An aromatic ring marked this site on a cupin from Pseudoalteromonas: a phenylalanine, set in a loop near the start of the chain, against which several side chains of a 118-residue nanobody gathered. All structures here were computed, and every statement about binding rests on a prediction, not a measurement.

Target sequence: MGSVQHATFKGLAITPLYKDDFEDVSLLHFKAGANMQISASGGAELLVLEGDVSEQSDVLVKHSWLRLPINSELNITAGKHGAKVWLKLGHLTDVNKQIERVQNA

Starting nanobody: QVQLQESGGGLVQAGGSLRLSCAGSGRTSGIDVLAWFRQAPGKEREFVSSIVIRLKLKVYRDSVKGRFTIARDNAANAVYLQMNSLKPEDTAVYYCAAEDRSLNKEYWGQGTQVTVSS

Structure prediction before any mutation:
Amino acid sequence: MGSVQHATFKGLAITPLYKDDFEDVSLLHFKAGANMQISASGGAELLVLEGDVSEQSDVLVKHSWLRLPINSELNITAGKHGAKVWLKLGHLTDVNKQIERVQNA
Amino acid sequence: QVQLQESGGGLVQAGGSLRLSCAGSGRTSGIDVLAWFRQAPGKEREFVSSIVIRLKLKVYRDSVKGRFTIARDNAANAVYLQMNSLKPEDTAVYYCAAEDRSLNKEYWGQGTQVTVSS
Repeated sequence: MGSVQHATFKGLAITPLYKDDFEDVSLLHFKAGANMQISASGGAELLVLEGDVSEQSDVLVKHSWLRLPINSELNITAGKHGAKVWLKLGHLTDVNKQIERVQNA
Repeated sequence: QVQLQESGGGLVQAGGSLRLSCAGSGRTSGIDVLAWFRQAPGKEREFVSSIVIRLKLKVYRDSVKGRFTIARDNAANAVYLQMNSLKPEDTAVYYCAAEDRSLNKEYWGQGTQVTVSS
């Protein structure tokens, strides 16, 4: 509350933080009980900043850090007080591009 | 400037499945979010699911998670809602919606009726 937020219909607000050809970083605010699913084809990192989220039976509380490799699925649900998370996507996709650039330079 | 047309609604028995489709036309390149909403008689329209295109992020209301799946087909310019394990409380008119955040515009389809009998 107090910071600029971009509401996406209902249940989720997204604040873009950084994006380039290699990664995409956002802040996400979830209302209580909202379920989020991402096909993390390029990998994902998630840091819980406020509240909590659950993945199946695991609860990730404030300051919990989750890292997923490429071709993973992220499936989390915000707890009864909602959640604020920092989310980075796609940063592992460029491993092959970076290897290819060095080899072809 | 964006037109949305839903299809695939109908009558189904509880426990059954149904797939809704939403075809988009017009200037769709600025659309950031595609969503499904529903409205039962005498109730407010409620969010069901969305996909945030840039992030490939799927969001579901708690009551449909694990039963409904939203999917997007870029080539067909379409979004789908696969609804499994349907319950009578899922009975509603389902609306496809699209948001262009840069223009602060929302676009809505006309709706398709889904009726789940016990």

The ring, target F9, met binder V33 and A35 of CDR1, framework F37, and A97, E99 and E106 of CDR3. CDR2 lay against neighbouring target strands. Each variant was made from, and compared with, the best design so far, called the template.

With R54K in place in CDR2, the binder was predicted to bind far worse. The arginine had packed against target K19 and formed a salt bridge with D24, whereas the variant could not be placed reliably. Lysine keeps the charge, so arginine's reach or its broad guanidinium group probably mattered.

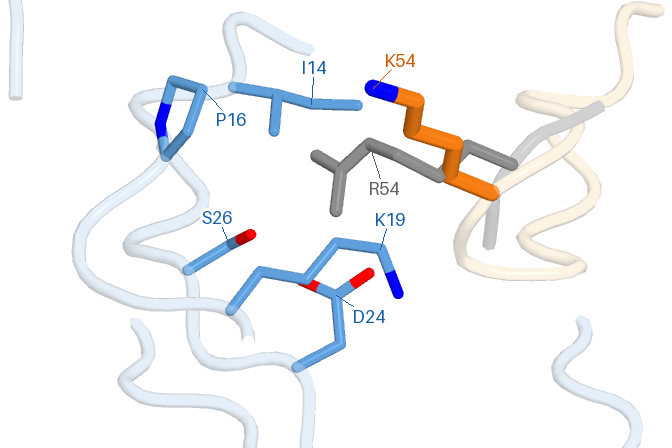
R54K is shown near target K19 and D24, with the old side chain gray, the new one orange and target residues blue. In every panel, a dashed line is a polar contact in that particular model; a bond that most other predictions lack is treated as absent in the text.

Following V59I in CDR2 and R101N in CDR3, predicted binding was reduced. The valine had only grazed target L12 and N35, while the arginine had rested on target H6. No dependable model of the complex emerged, and neither mutation could be blamed separately.

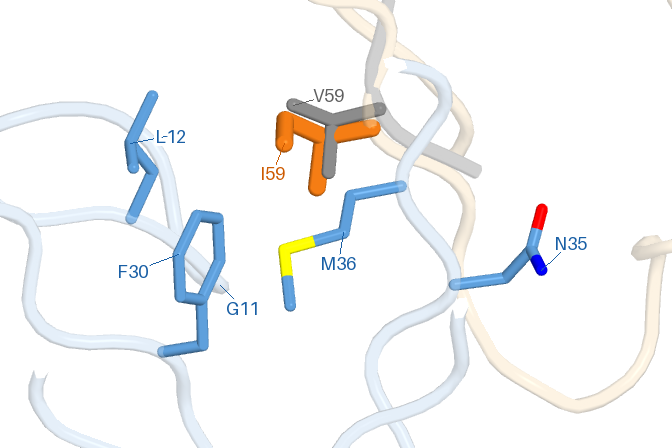
V59I is shown near target L12, N35 and M36.

The CDR2 variant carrying V52M and L55M was expected to associate far less readily than the template. Both original residues had packed against target I14, with the leucine also reaching L89. The variant's placement was uncertain, but longer, more flexible methionines may have fitted this hydrophobic patch less well than branched side chains.

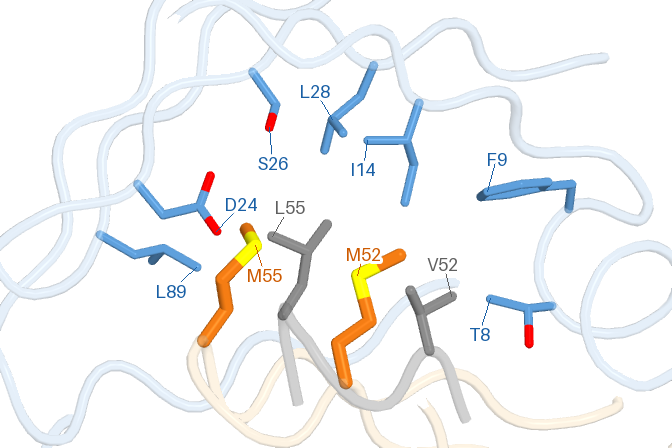
V52M and L55M are shown near target I14 and L89.

For V33E in CDR1 with K58T in CDR2, the computed outcome was positive for binding. The glutamate preserved valine's packing against target T8 and F9 and added a hydrogen bond to the F9 backbone. The threonine retained the main-chain pairing with target Q37 and made a further bond to that backbone. Either addition could have helped by satisfying a backbone polar group, although contacts also shifted elsewhere. Both mutations entered the template.

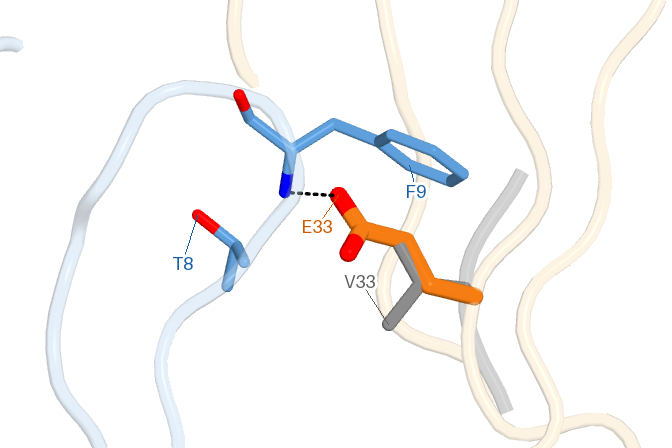
V33E is shown beside target T8 and F9.

Judged against this template, L57I in CDR2 with R101N conferred improved predicted binding. The isoleucine stayed against target M36 and I38 but lacked leucine's contact with L12 in this model. The asparagine still lay against target H6, exchanging arginine's hydrogen bond to that residue for one to the Q5 backbone. A shorter polar side chain may have suited the loop, but the contributions could not be separated. Both were carried forward.

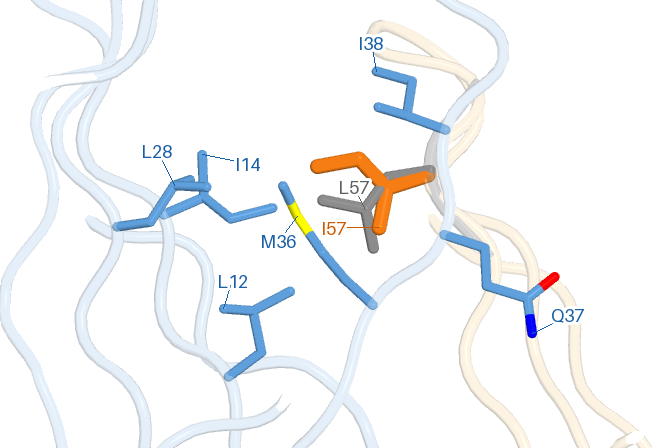
L57I is shown among target L12, M36 and I38.

With V59I alone, the binder was modelled to bind better, and the mutation was kept. Valine had by now rested against target N35, whereas isoleucine reached T8, K10 and L12, suggesting that its extra carbon improved the packing. The template thus held both V59I and R101N, a pair that had been unfavorable in the starting design. Their value apparently depended on the surrounding residues.

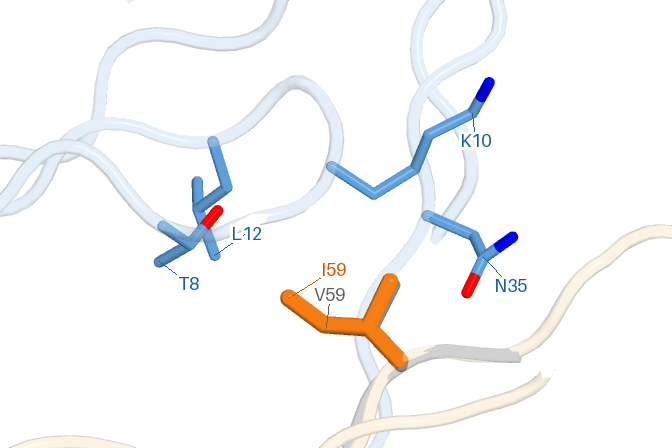
V59I is shown with target T8, K10, L12 and N35.

Following K56G in CDR2 and K105E in CDR3, predicted binding was essentially unaltered, and the template stood. Binder position 56 merely brushed target Q37 and I38 with either residue, and position 105 made no lasting contact with either charge.

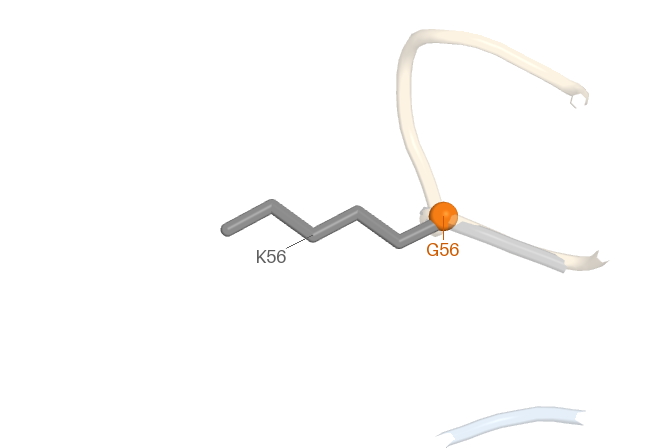
K56G is shown with no target residue close enough to draw.

The R54S variant was expected to associate less readily than the template. Here the arginine had packed against target P16, formed the salt bridge with D24 and hydrogen-bonded to S26. Serine, short and uncharged, maintained none of these contacts, which plausibly explained the loss.

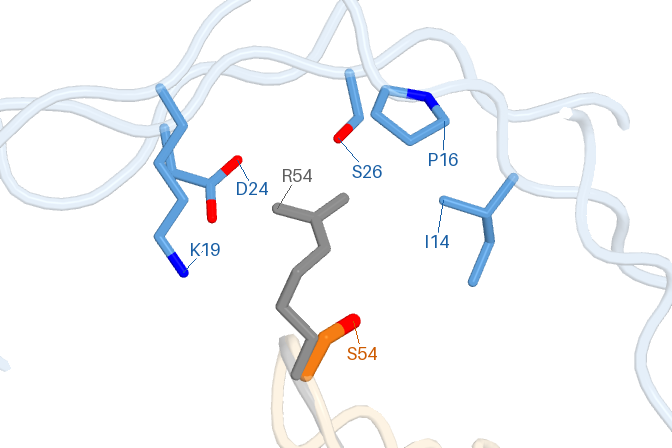
R54S is shown near target P16, D24 and S26.

For R54S combined with K56G, the computed outcome was strongly negative for binding. The serine scarcely reached target D24, and the glycine remained at the margin of Q37 and I38. Elsewhere, binder L55 left target I14, and binder E33 and E99 lost contacts with target H6 as binder D32 moved against it. Glycine's flexibility, tolerated earlier, may have become costly without the arginine to hold CDR2.

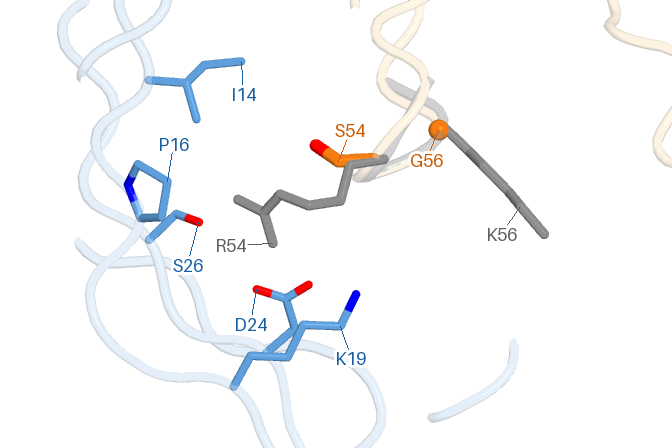
R54S and K56G are shown with target I14, P16, D24 and S26.

Judged against the template, E33A greatly diminished predicted binding. The glutamate had packed against target H6, T8 and F9 while hydrogen-bonding to H6 and the F9 backbone. The variant gave no trustworthy bound arrangement, presumably because a methyl group could supply neither the bonds nor much of the packing.

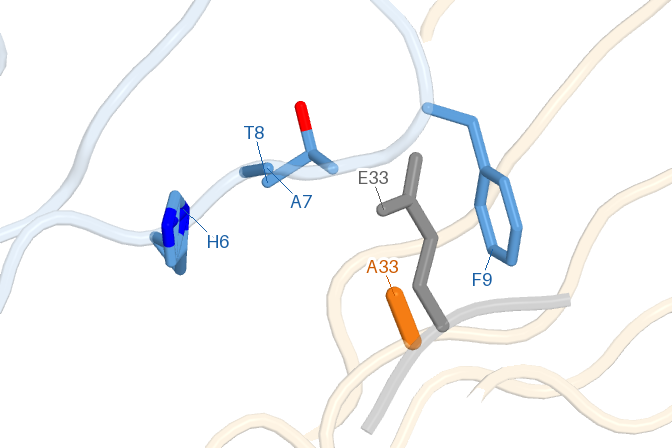
E33A is shown beside target H6, T8 and F9.

With R54S and the CDR3 mutation S102A in place, the binder was predicted to bind far worse. Position 54 again lost its hold on target P16, D24 and S26, and some contacts with target H6 passed from binder E33 and E99 to D32. Position 102 had no stable target contact before or after, so its contacts did not explain why the loss exceeded that of R54S alone.

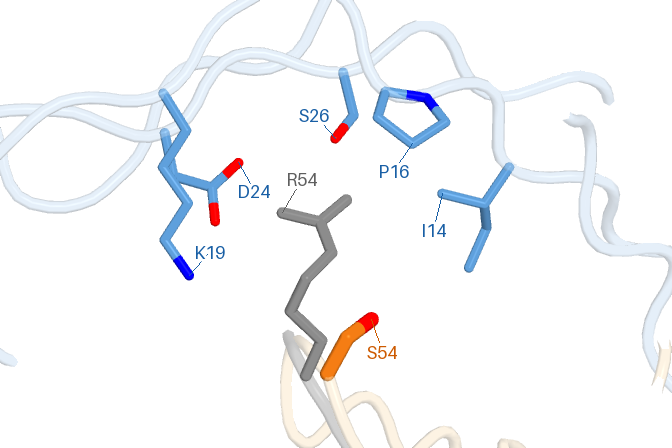
R54S is shown with target P16, K19, D24 and S26.

Following N101Q, modelled binding was about the same, and the mutation was not kept. The longer amide still packed against target H6 but gave up the bond to the Q5 backbone, while binder A97 and E106 slipped off target F9. These particular contacts therefore seemed dispensable.

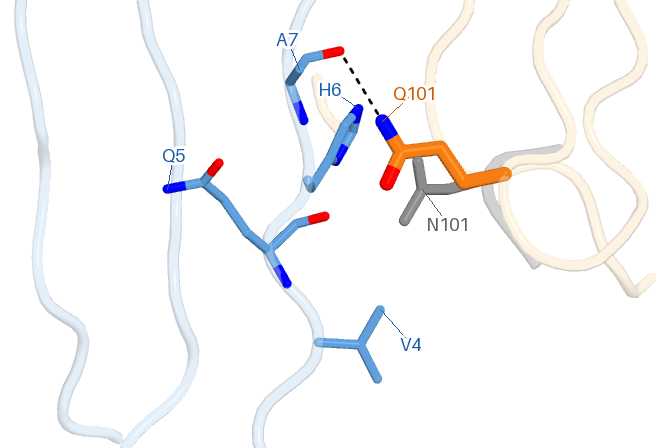
N101Q is shown beside target Q5 and H6.

The variant bearing V52A and N101W was expected to associate less readily. Alanine lost valine's packing against target H6 and I14. Tryptophan covered target H6 and T8 and bonded to the backbone of A7 instead of Q5, but binder E33 and E99 lost their hydrogen bonds to the histidine. A gap at position 52, crowding by the indole, or both may have outweighed the new contacts.

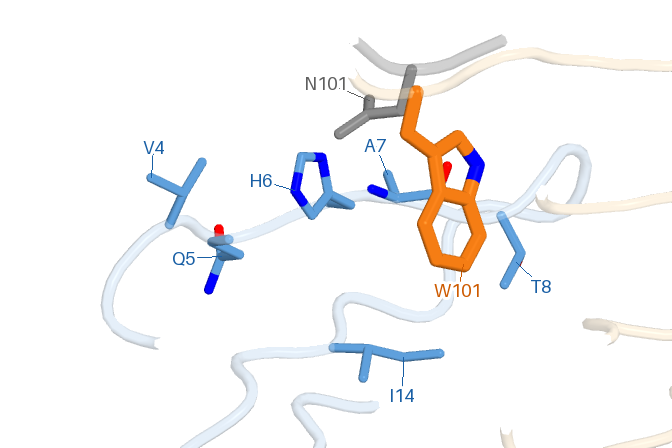
N101W is shown near target H6, A7 and T8.

For D32T in CDR1 with K105E, the computed outcome was roughly flat, and neither was adopted. Threonine, like aspartate, only skimmed target H6, and binder position 105 remained disengaged. Binder A97 again left target F9 at no evident cost.

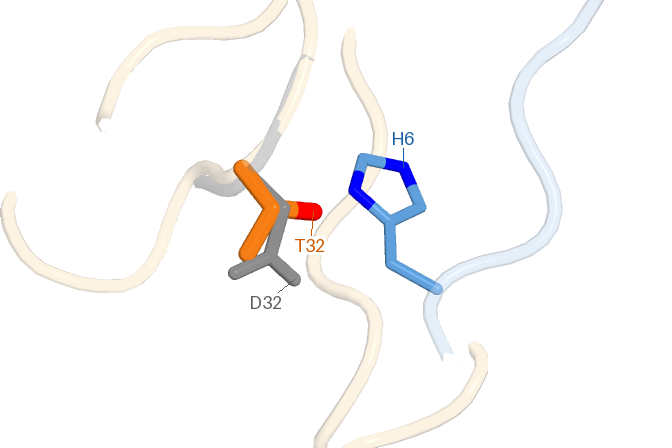
D32T is shown near target H6.

Judged against the template, T58L with N101K conferred diminished predicted binding. Leucine kept the main-chain pairing with target Q37 and packed against it, but lacked threonine's hydroxyl and its extra hydrogen bond. Lysine stayed against target H6 without bonding to the Q5 backbone, and binder E33 and V52 lost contact with the histidine. Since glutamine had shed the same backbone bond harmlessly, the other losses seemed likelier causes, though neither mutation was isolated.

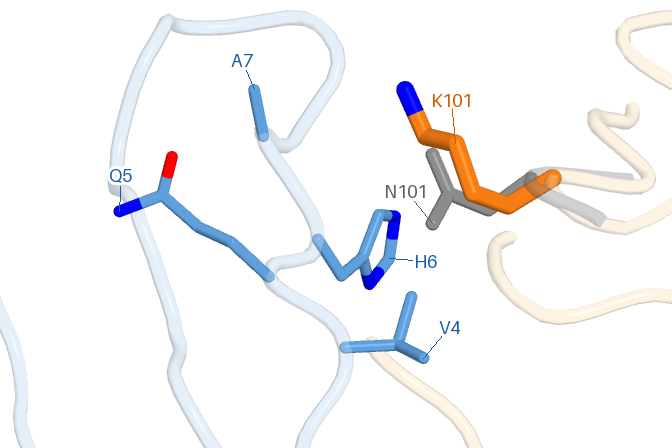
N101K is shown beside target Q5 and H6.

With K105E alone, the binder was predicted to bind about as well as the template, which was retained. Neither lysine nor glutamate engaged the target steadily, consistent with the tolerance of this charge reversal in the paired variants.

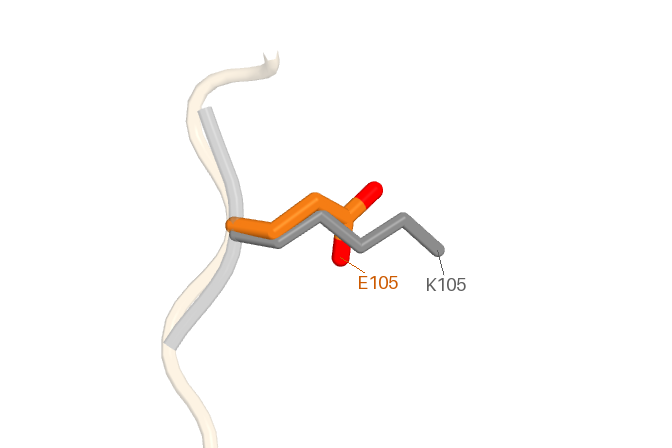
K105E is shown with no target residue near enough to draw.

The best design overall carried V33E, L57I, K58T, V59I and R101N. It was predicted to bind far better than the starting nanobody, through a confidently modelled interface.

Final nanobody: QVQLQESGGGLVQAGGSLRLSCAGSGRTSGIDELAWFRQAPGKEREFVSSIVIRLKITIYRDSVKGRFTIARDNAANAVYLQMNSLKPEDTAVYYCAAEDNSLNKEYWGQGTQVTVSS

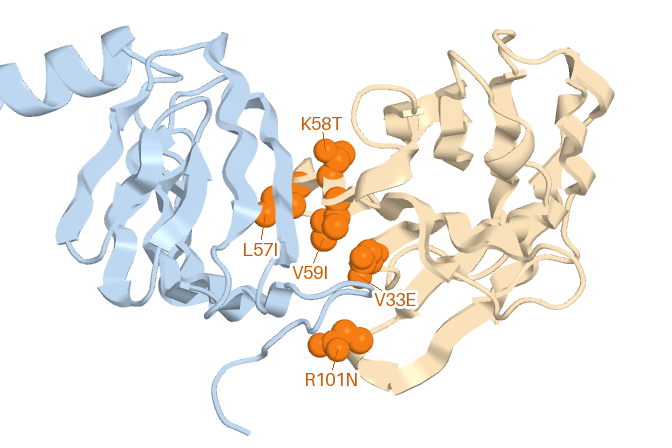
The whole final complex is shown with the target pale blue, the binder pale orange and the side chains that differ from the start as orange spheres.

The predictions favored a binder that held both the target's loop and its adjoining strands. At the loop, they favored glutamate at binder position 33, bonding to target H6 and the F9 backbone, with binder A35, F37, F47 and E99 around the phenylalanine ring and a neutral amide, asparagine or glutamine, at 101. Along the strands, they favored arginine at 54 facing target D24, threonine at 58 pairing with target Q37, and branched hydrophobic side chains: binder V52 and L55 on target I14, binder I57 on target L12, M36 and I38, and binder I59 on target T8, K10 and L12. Single mutations supported the choices at 33, 54 and 59, whereas those at 52, 55, 57 and 58 rested on paired changes.

The clearest things to avoid were shortening binder E33 to alanine and replacing R54, even with lysine. Variants with methionines at 52 and 55, alanine at 52 with tryptophan at 101, or leucine at 58 with lysine at 101 were also disfavored. The mutations tried at peripheral positions 32, 56 and 105 offered no predicted gain.